# Antibody edits at the surface of a DNA alkylation repair protein

The target is a DNA alkylation repair protein from Bacillaceae.

Target sequence (residues named without a prefix): MNSYIQELVNVYSKHTDVEYAEWSKKYLRNQFEFLGIRSPIRRTLTKQFMKEHGLPTESNRKDIILMLWDLPEREYQKAALDILEKEKKNLCAEDMPWLVNLIVSK

Starting antibody Fv (heavy chain H: and light chain L:, each numbered sequentially): VH: QVQLVQSGAEVKKPGASVKVSCETSGYNSVALFFSWVRQAPGHGLEWMGWIDRLREKTNYAQKLQGRVTMTTDTSTSTAYMELRSLRSDDTAVYYCARRQPGRRYLGYWGQGTLVTVSS VL: DIQMTQSPSSVSASVGDRVTITCRASQGISSYLAWFQHKPGKAPKLLIYAAINLQSGVPSRFSGSGSGTDFTLTISSLQPEDFATYYCQQTYSSRWTFGQGTRLEIK

The two are predicted to dock like this:
Amino acid sequence: MNSYIQELVNVYSKHTDVEYAEWSKKYLRNQFEFLGIRSPIRRTLTKQFMKEHGLPTESNRKDIILMLWDLPEREYQKAALDILEKEKKNLCAEDMPWLVNLIVSK
Amino acid sequence: QVQLVQSGAEVKKPGASVKVSCETSGYNSVALFFSWVRQAPGHGLEWMGWIDRLREKTNYAQKLQGRVTMTTDTSTSTAYMELRSLRSDDTAVYYCARRQPGRRYLGYWGQGTLVTVSS
Amino acid sequence: DIQMTQSPSSVSASVGDRVTITCRASQGISSYLAWFQHKPGKAPKLLIYAAINLQSGVPSRFSGSGSGTDFTLTISSLQPEDFATYYCQQTYSSRWTFGQGTRLEIK
């Protein structure tokens, strides 16, 4: 199992809010599952996580993003996007097919 | 696009075991969660269970407890379902399936694997 | 486990007809309900998720409604490709269950 993903899941799991998760789910017509982490808090947690653990390496970046995308809770897809934003200069033409497929799968 | 390709049809005798494989390919070939569903001739869809690799959990249908094992091999992006102590009423088409991103519903399915149990 | 009961067990209809299929859960499942279409020799196809949301690529003649224990799938104007068996599935509990199925046949 990838320890980078496990640590991010551990960080997010400590900040869940069941009532906010249910509200978020209803607000979006039950299209997505949620942990219930408000956006400013989630962004702060992700920024701190990347500061402490760094960004994915070239060799594991794709796998980490795909693993986050596979998780049911929407906050993990948002975390994947935050990581990709920090990584955008390091992406190359080989990444475009899987990145395009990721975006359209939403 | 996500594609799930399952192993080929199998013929087994009662009492034997079968292990069906399910390989994921496409843009999201790294899969942490699989579910298995079967359909016996003349019957409806029957949920068999799911495996969650990230959380290291499995959950099986009550009637299959003790006879089924679901595993994954992340290095090959392959899921496995093993059913033991086969009976004739285990004759069915077996499907693997995956969730859509951010949801808990099975949007991606394998082509199915026919398992025939006969003496 | 949560029992899912579909009605009717089968329905005979003509192209152009409106068809309604119901699914009842033995306990409240909120909106954790999916509808599938299944044709012989093919994998099941997700039509509706979370009771009301149309899956990408599914024609708009399909719609879902309901929450709690009572759910409905509606096909507003049947097409030849819609003759199939339809299943509801709950994903509310840790052990998922399907309804017994509703066969939609040509009249």

Every structure and binding effect described here is predicted by computation, not measured.

## The heavy-chain loops and nearby light-chain positions

What does H:p.Tyr27Gln/H:p.Gly102Ile/H:p.Arg104Gly do, given that the tyrosine rests on Asn101, the glycine shares a backbone hydrogen bond with Glu33, and the arginine forms a salt bridge with Glu33? The design ranks far worse than the start. It has no reliable pose, so contacts cannot show which edit is responsible.

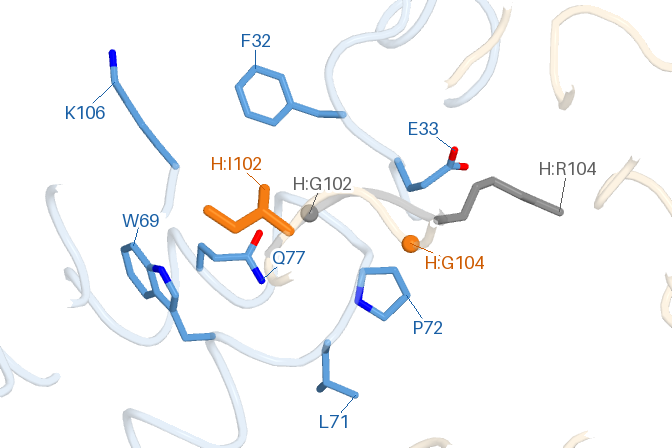
H:p.Gly102Ile/H:p.Arg104Gly near Glu33, Trp69 and Pro72, with old side chains gray, new ones orange and target residues blue. Here and below, any dashes link polar atoms that lie close in one sampled model; only those that persist from model to model count as bonds in the text.

What if H:p.Arg104Tyr alone replaces the arginine paired with Glu33? Predicted binding is reduced. The tyrosine's placement is uncertain, but losing a positive charge beside the glutamate is a plausible cause.

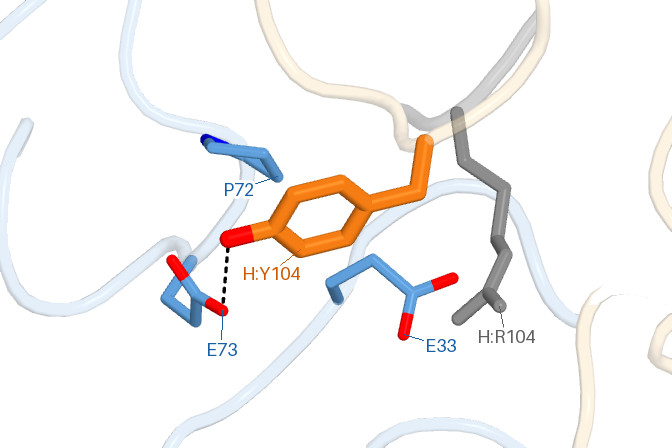
H:p.Arg104Tyr with target Glu33, Pro72 and Glu73.

How does H:p.Thr58Ile/H:p.Pro101Gly/L:p.Gln55Glu fare, when only the proline has a steady target contact, with Trp69? It ranks worse, and its pose is unresolved. Glycine may loosen CDR-H3 and give up the packing, though the other edits could also contribute.

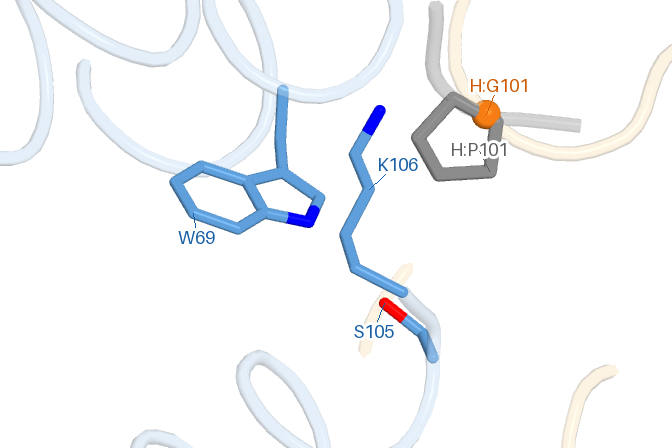
H:p.Pro101Gly with target Trp69, Ser105 and Lys106.

What follows when H:p.Tyr27His changes the CDR-H1 ring lying against Asn101? Predicted binding is essentially unchanged, and the start remains the best design so far. Histidine keeps that contact and adds a hydrogen bond to Asn101, suggesting that either ring serves here.

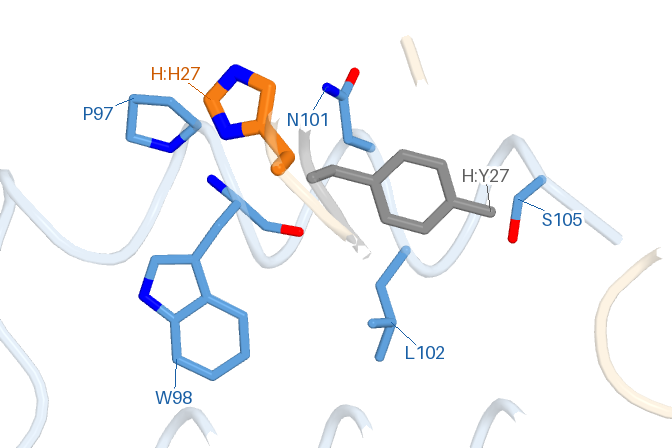
H:p.Tyr27His with target Trp98, Asn101 and Leu102.

H:Leu32 touches Met67 and Leu71 and bonds to Asp70 through its backbone, while H:Arg55 pairs with Glu73, so what comes of H:p.Leu32Asn/H:p.Arg55Gln? Predicted binding is greatly reduced. No dependable pose emerges, but a polar amide facing nonpolar residues, the lost charge pair, or both could be the cause.

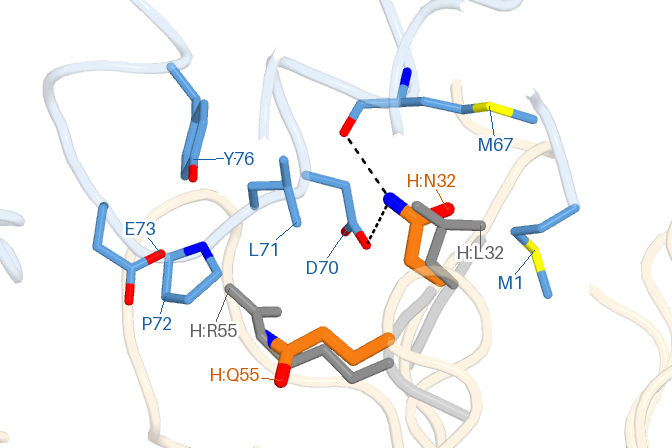
H:p.Leu32Asn/H:p.Arg55Gln with target Met67, Leu71 and Glu73.

Where does H:p.Arg99Glu/H:p.Arg104Pro rank, when the first arginine bonds to the Asp70 backbone and touches Pro72, and the second pairs with Glu33? It ranks far worse. The new contacts are uncertain; glutamate may be repelled by this acidic surface, and proline may distort the loop.

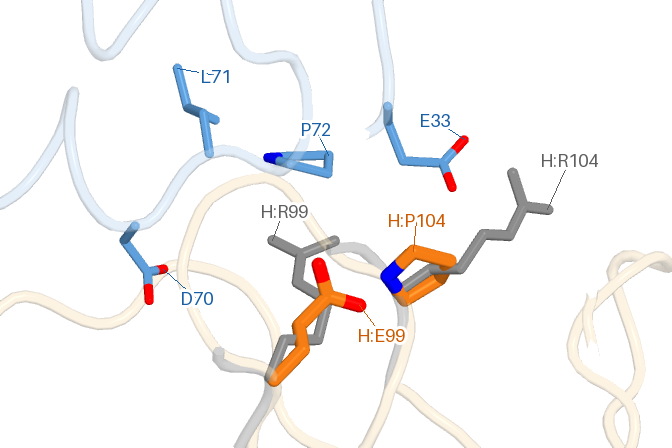
H:p.Arg99Glu/H:p.Arg104Pro laid onto the earlier design's pose, with target Glu33, Asp70 and Pro72.

What is the effect of H:p.Arg98Leu/L:p.Tyr49Phe, which replaces an arginine salt-bridged to Asp70 and a framework tyrosine against Gln31? Predicted binding is reduced, with no clear pose. Losing the salt bridge seems a larger change than losing a hydroxyl, but neither edit is tested alone.

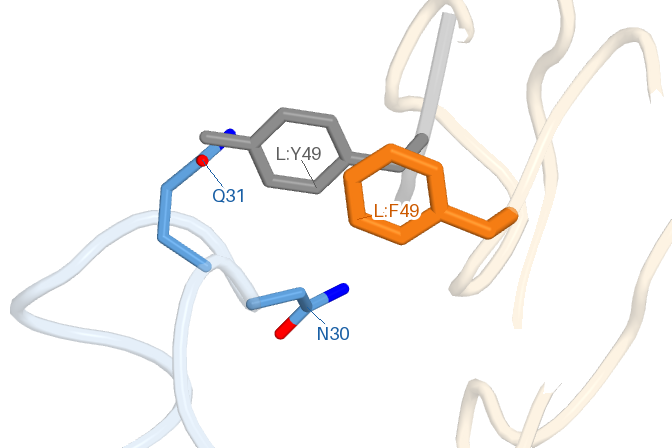
L:p.Tyr49Phe with target Asn30 and Gln31.

How about H:p.Tyr27Arg/H:p.Arg55Phe, at the ring on Asn101 and the CDR-H2 salt bridge to Glu73? This design ranks worse and cannot be placed reliably. Both designs lacking H:Arg55 lose ground, hinting that its charge helps, although each carries another edit.

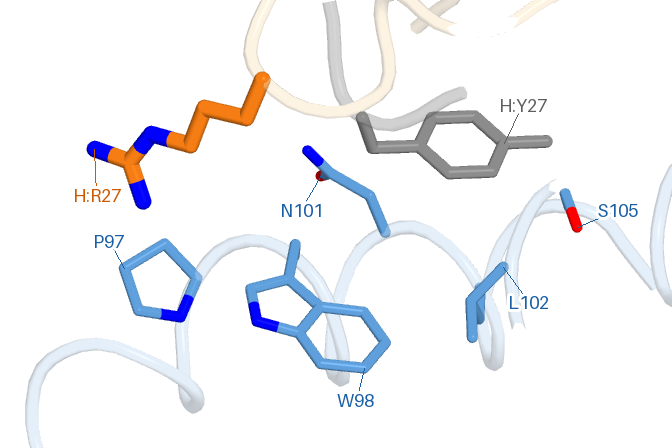
H:p.Tyr27Arg with target Trp98, Asn101 and Leu102.

What happens when H:p.Arg99Tyr alone changes the residue meeting Pro72 and the Asp70 backbone? Predicted binding is sharply reduced. The tyrosine's contacts are unknown, but arginine's reach, charge and hydrogen-bond donors probably suit this spot in a way that neither a ring nor an acid does.

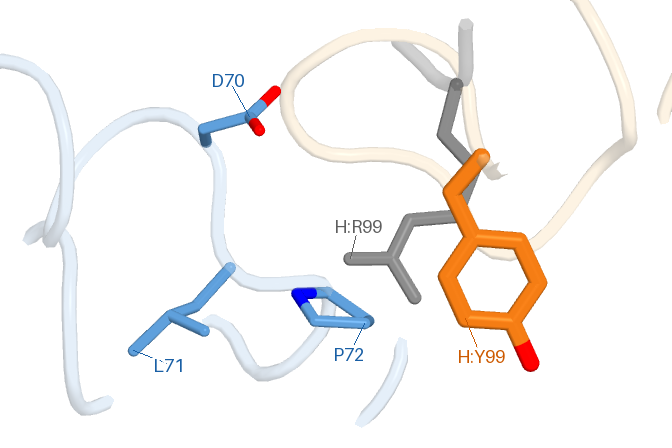
H:p.Arg99Tyr with target Asp70, Leu71 and Pro72.

H:Leu54 nestles among Met1, Ile5, Val9 and Leu71, H:Gly102 bonds to the Glu33 backbone, and H:Arg103 to that of Gln31, so how does H:p.Leu54Phe/H:p.Gly102Asn/H:p.Arg103Leu compare? It ranks far worse. Without a trustworthy pose, crowding by the larger phenylalanine or asparagine is only a possibility.

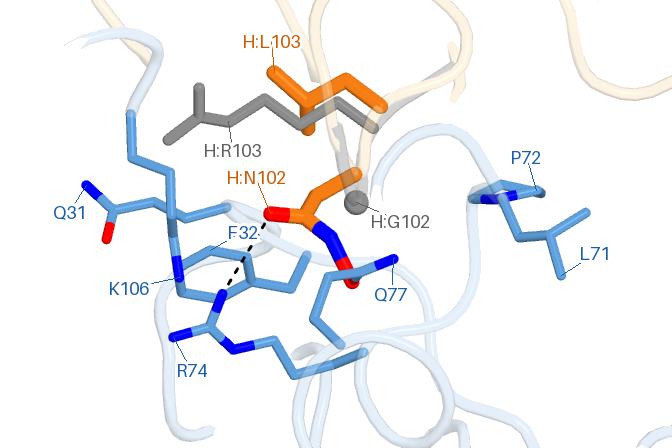
H:p.Gly102Asn/H:p.Arg103Leu with target Gln31, Phe32 and Pro72.

What results from H:p.Asn28Gly/H:p.Val30Thr/H:p.Gly102Asn, where the original asparagine touches Leu66, the valine touches Asp63, Leu66 and Met67, and the glycine bonds to Glu33? Predicted binding is reduced, leaving the start as the best design so far. The pose is uncertain. All three designs replacing H:Gly102 rank lower, so the loop may need glycine's compactness, though none isolates that edit.

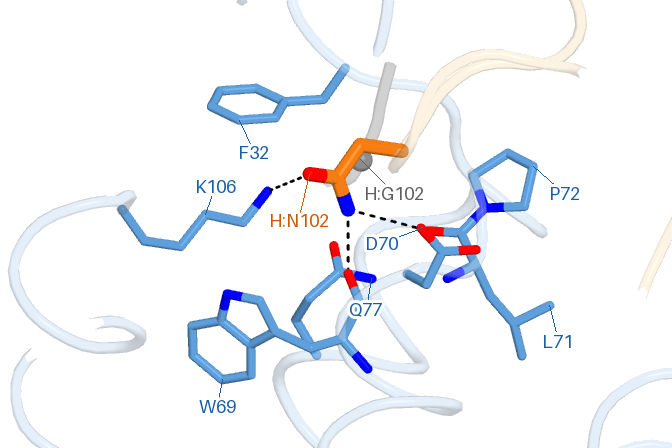
H:p.Gly102Asn with target Phe32, Trp69, Asp70 and Pro72.

## The CDR-H3 tip and the CDR1 loops

What does H:p.Arg103His do to a design whose arginine lies along Gln31 and bonds to its backbone? Predicted binding is improved, and this becomes the best design so far. Histidine only grazes Glu33 and Pro72, so its contacts do not explain the gain.

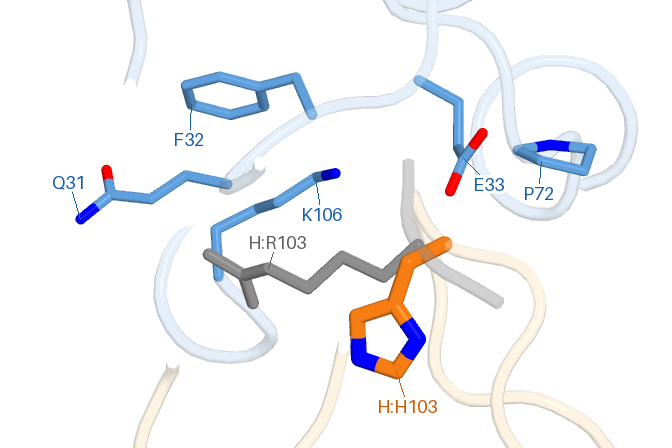
H:p.Arg103His with target Gln31, Glu33 and Pro72.

In this design, H:Asn28 touches Leu66, H:Arg104 pairs with Glu33 near the like charge of Lys25, and L:Tyr32 rests on Lys25 and hydrogen-bonds to it and Glu22. How does adding H:p.Asn28Phe/H:p.Arg104Lys/L:p.Tyr32Asp turn out? It ranks better, and all three edits are carried forward.

H:Phe28 lies across Leu66, Asn101, Leu102 and Ser105. H:Lys104 touches Glu33 and Pro72 without the salt bridge and stays near Lys25, while L:Asp32 forms a salt bridge with Lys25 despite sitting near the negative Glu33. New backbone hydrogen bonds link H:Pro101 to Lys106, H:Gly102 to Trp69 and L:Ala50 to Asn30. Covering the leucines with a ring and giving Lys25 an opposite charge may both help, but the credit cannot be divided.

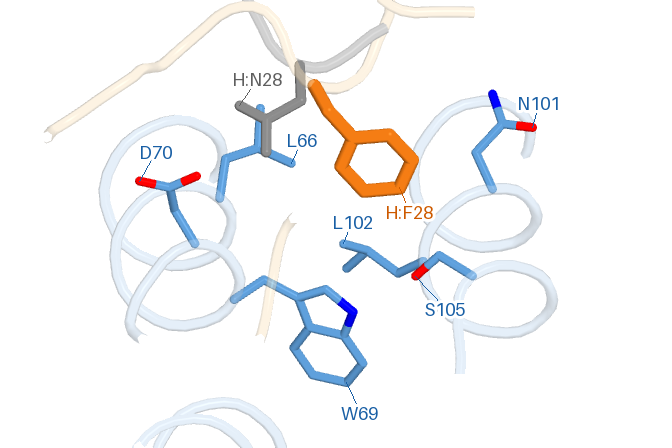
H:p.Asn28Phe with target Leu66, Asn101, Leu102 and Ser105.

## The target's helices and the rim of the interface

What changes with H:p.Val30Ser, at the valine against Asp63, Leu66 and Met67? The design ranks about the same and is not kept. Serine merely brushes Met67, H:Leu32 loses its contacts with Asp70 and Leu71, and H:Arg99 loses a salt bridge to Asp70. A new hydrogen bond from L:Ser30 to Glu22 may compensate, or the valine's packing may matter little.

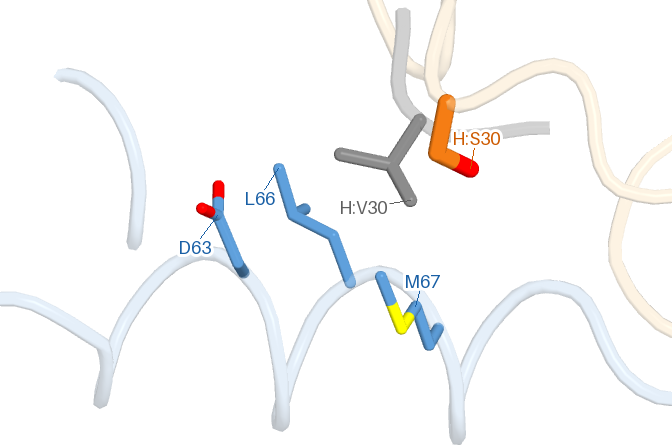
H:p.Val30Ser with target Asp63, Leu66 and Met67.

How does H:p.Arg53Gln fare, at a CDR-H2 arginine resting on Met1? Predicted binding is about unchanged, so the arginine stays. Glutamine also rests on Met1, while H:Leu32 loses its backbone bond to Asp70. The Met1 contact apparently needs no charge.

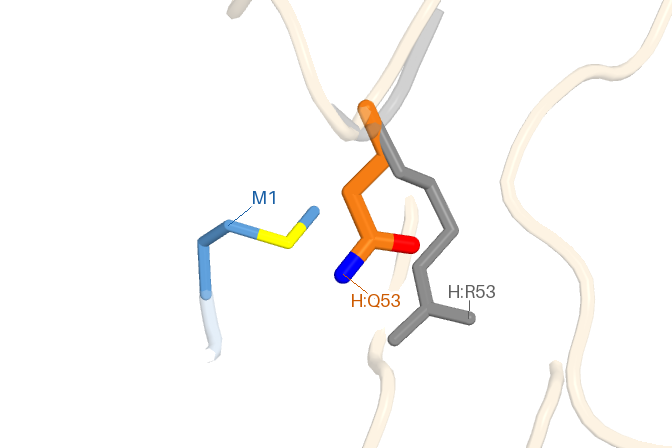
H:p.Arg53Gln with target Met1.

What if H:p.Val30Lys replaces the valine beside Asp63, Leu66 and Met67? The design ranks better and becomes the best design so far. Lysine lies against Asp63 and forms a salt bridge with it. H:Tyr27 and H:Phe28 gain contacts with Asp70, while H:Leu32 loses those with Met67, Asp70 and Leu71. The charge pair, which valine, serine and threonine cannot supply, is the likely benefit.

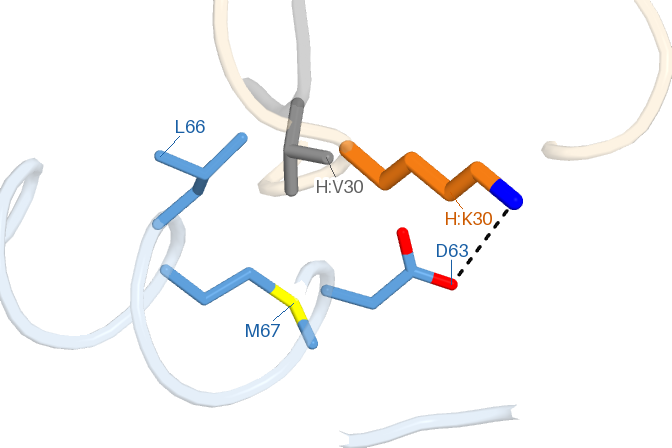
H:p.Val30Lys with target Asp63, Leu66 and Met67.

With H:Tyr27 now touching and hydrogen-bonding to Asp70, and L:Ile52 against Asn30, what does H:p.Tyr27Phe/L:p.Ile52Leu bring? Predicted binding is improved, and both edits are kept. H:Phe27 settles among Leu66, Trp98, Asn101 and Leu102, whereas L:Leu52 scarcely reaches Asn30. H:Phe28 gains contact with Leu102, H:Lys30 with Met67 and H:Leu32 with Met1, while H:Ser29 leaves Leu66, Met67 and Asp70. A ring without a hydroxyl plausibly suits this largely nonpolar patch, though the light-chain edit may contribute.

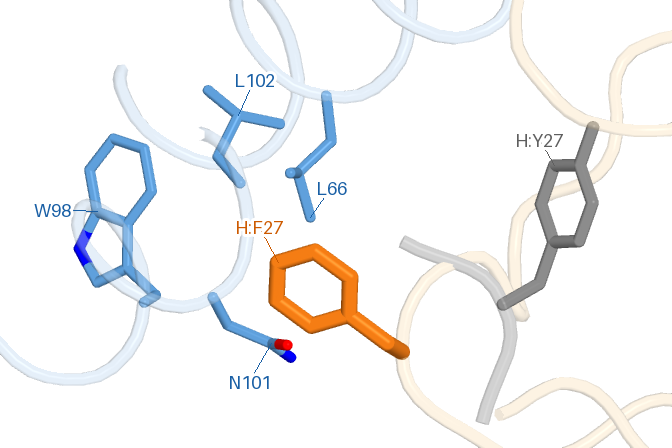
H:p.Tyr27Phe, with the old binder laid onto the new pose, beside target Leu66, Trp98, Asn101 and Leu102.

## The whole interface

The best design overall carries H:p.Tyr27Phe/H:p.Asn28Phe/H:p.Val30Lys/H:p.Arg103His/H:p.Arg104Lys/L:p.Tyr32Asp/L:p.Ile52Leu. It ranks far better than the start, and its interface is predicted with confidence.

Final sequence: VH: QVQLVQSGAEVKKPGASVKVSCETSGFFSKALFFSWVRQAPGHGLEWMGWIDRLREKTNYAQKLQGRVTMTTDTSTSTAYMELRSLRSDDTAVYYCARRQPGHKYLGYWGQGTLVTVSS VL: DIQMTQSPSSVSASVGDRVTITCRASQGISSDLAWFQHKPGKAPKLLIYAALNLQSGVPSRFSGSGSGTDFTLTISSLQPEDFATYYCQQTYSSRWTFGQGTRLEIK

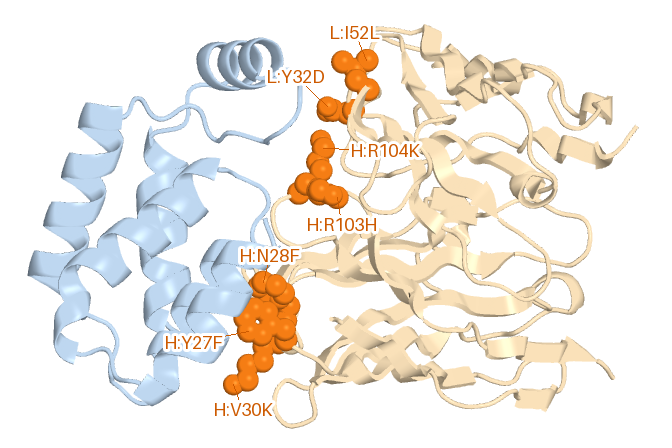
The final complex, with the target pale blue, the binder pale orange and side chains that differ from the start as orange spheres.

The predictions favor nonpolar side chains on the target's helices. Phenylalanines at H:27 and H:28 together cover Leu66, Trp69, Trp98 and Leu102, while leucines at H:32 and H:54 meet the patch formed by Met1, Ile5, Val9, Met67 and Leu71.

Around this packing, they favor opposite charges: H:Lys30 with Asp63, H:Arg98 with Asp70 and L:Asp32 with Lys25. In CDR-H3, single edits support arginine over tyrosine at H:99, beside Pro72, and histidine over arginine at H:103. The higher-ranking designs also keep a positive side chain at H:104 near Glu33, along with H:Pro101 and H:Gly102, which finish against Asp70. L:Ser31, L:Ala50 and L:Asn53 add hydrogen bonds to the target loop at Arg29 and Asn30, and H:53 tolerates glutamine.

The predictions argue most directly against tyrosine at H:99 or H:104. Less certainly, because those edits come in groups, they discourage removing the charge at H:55 or H:98, making H:32 polar, enlarging H:54, or replacing H:Pro101 or H:Gly102.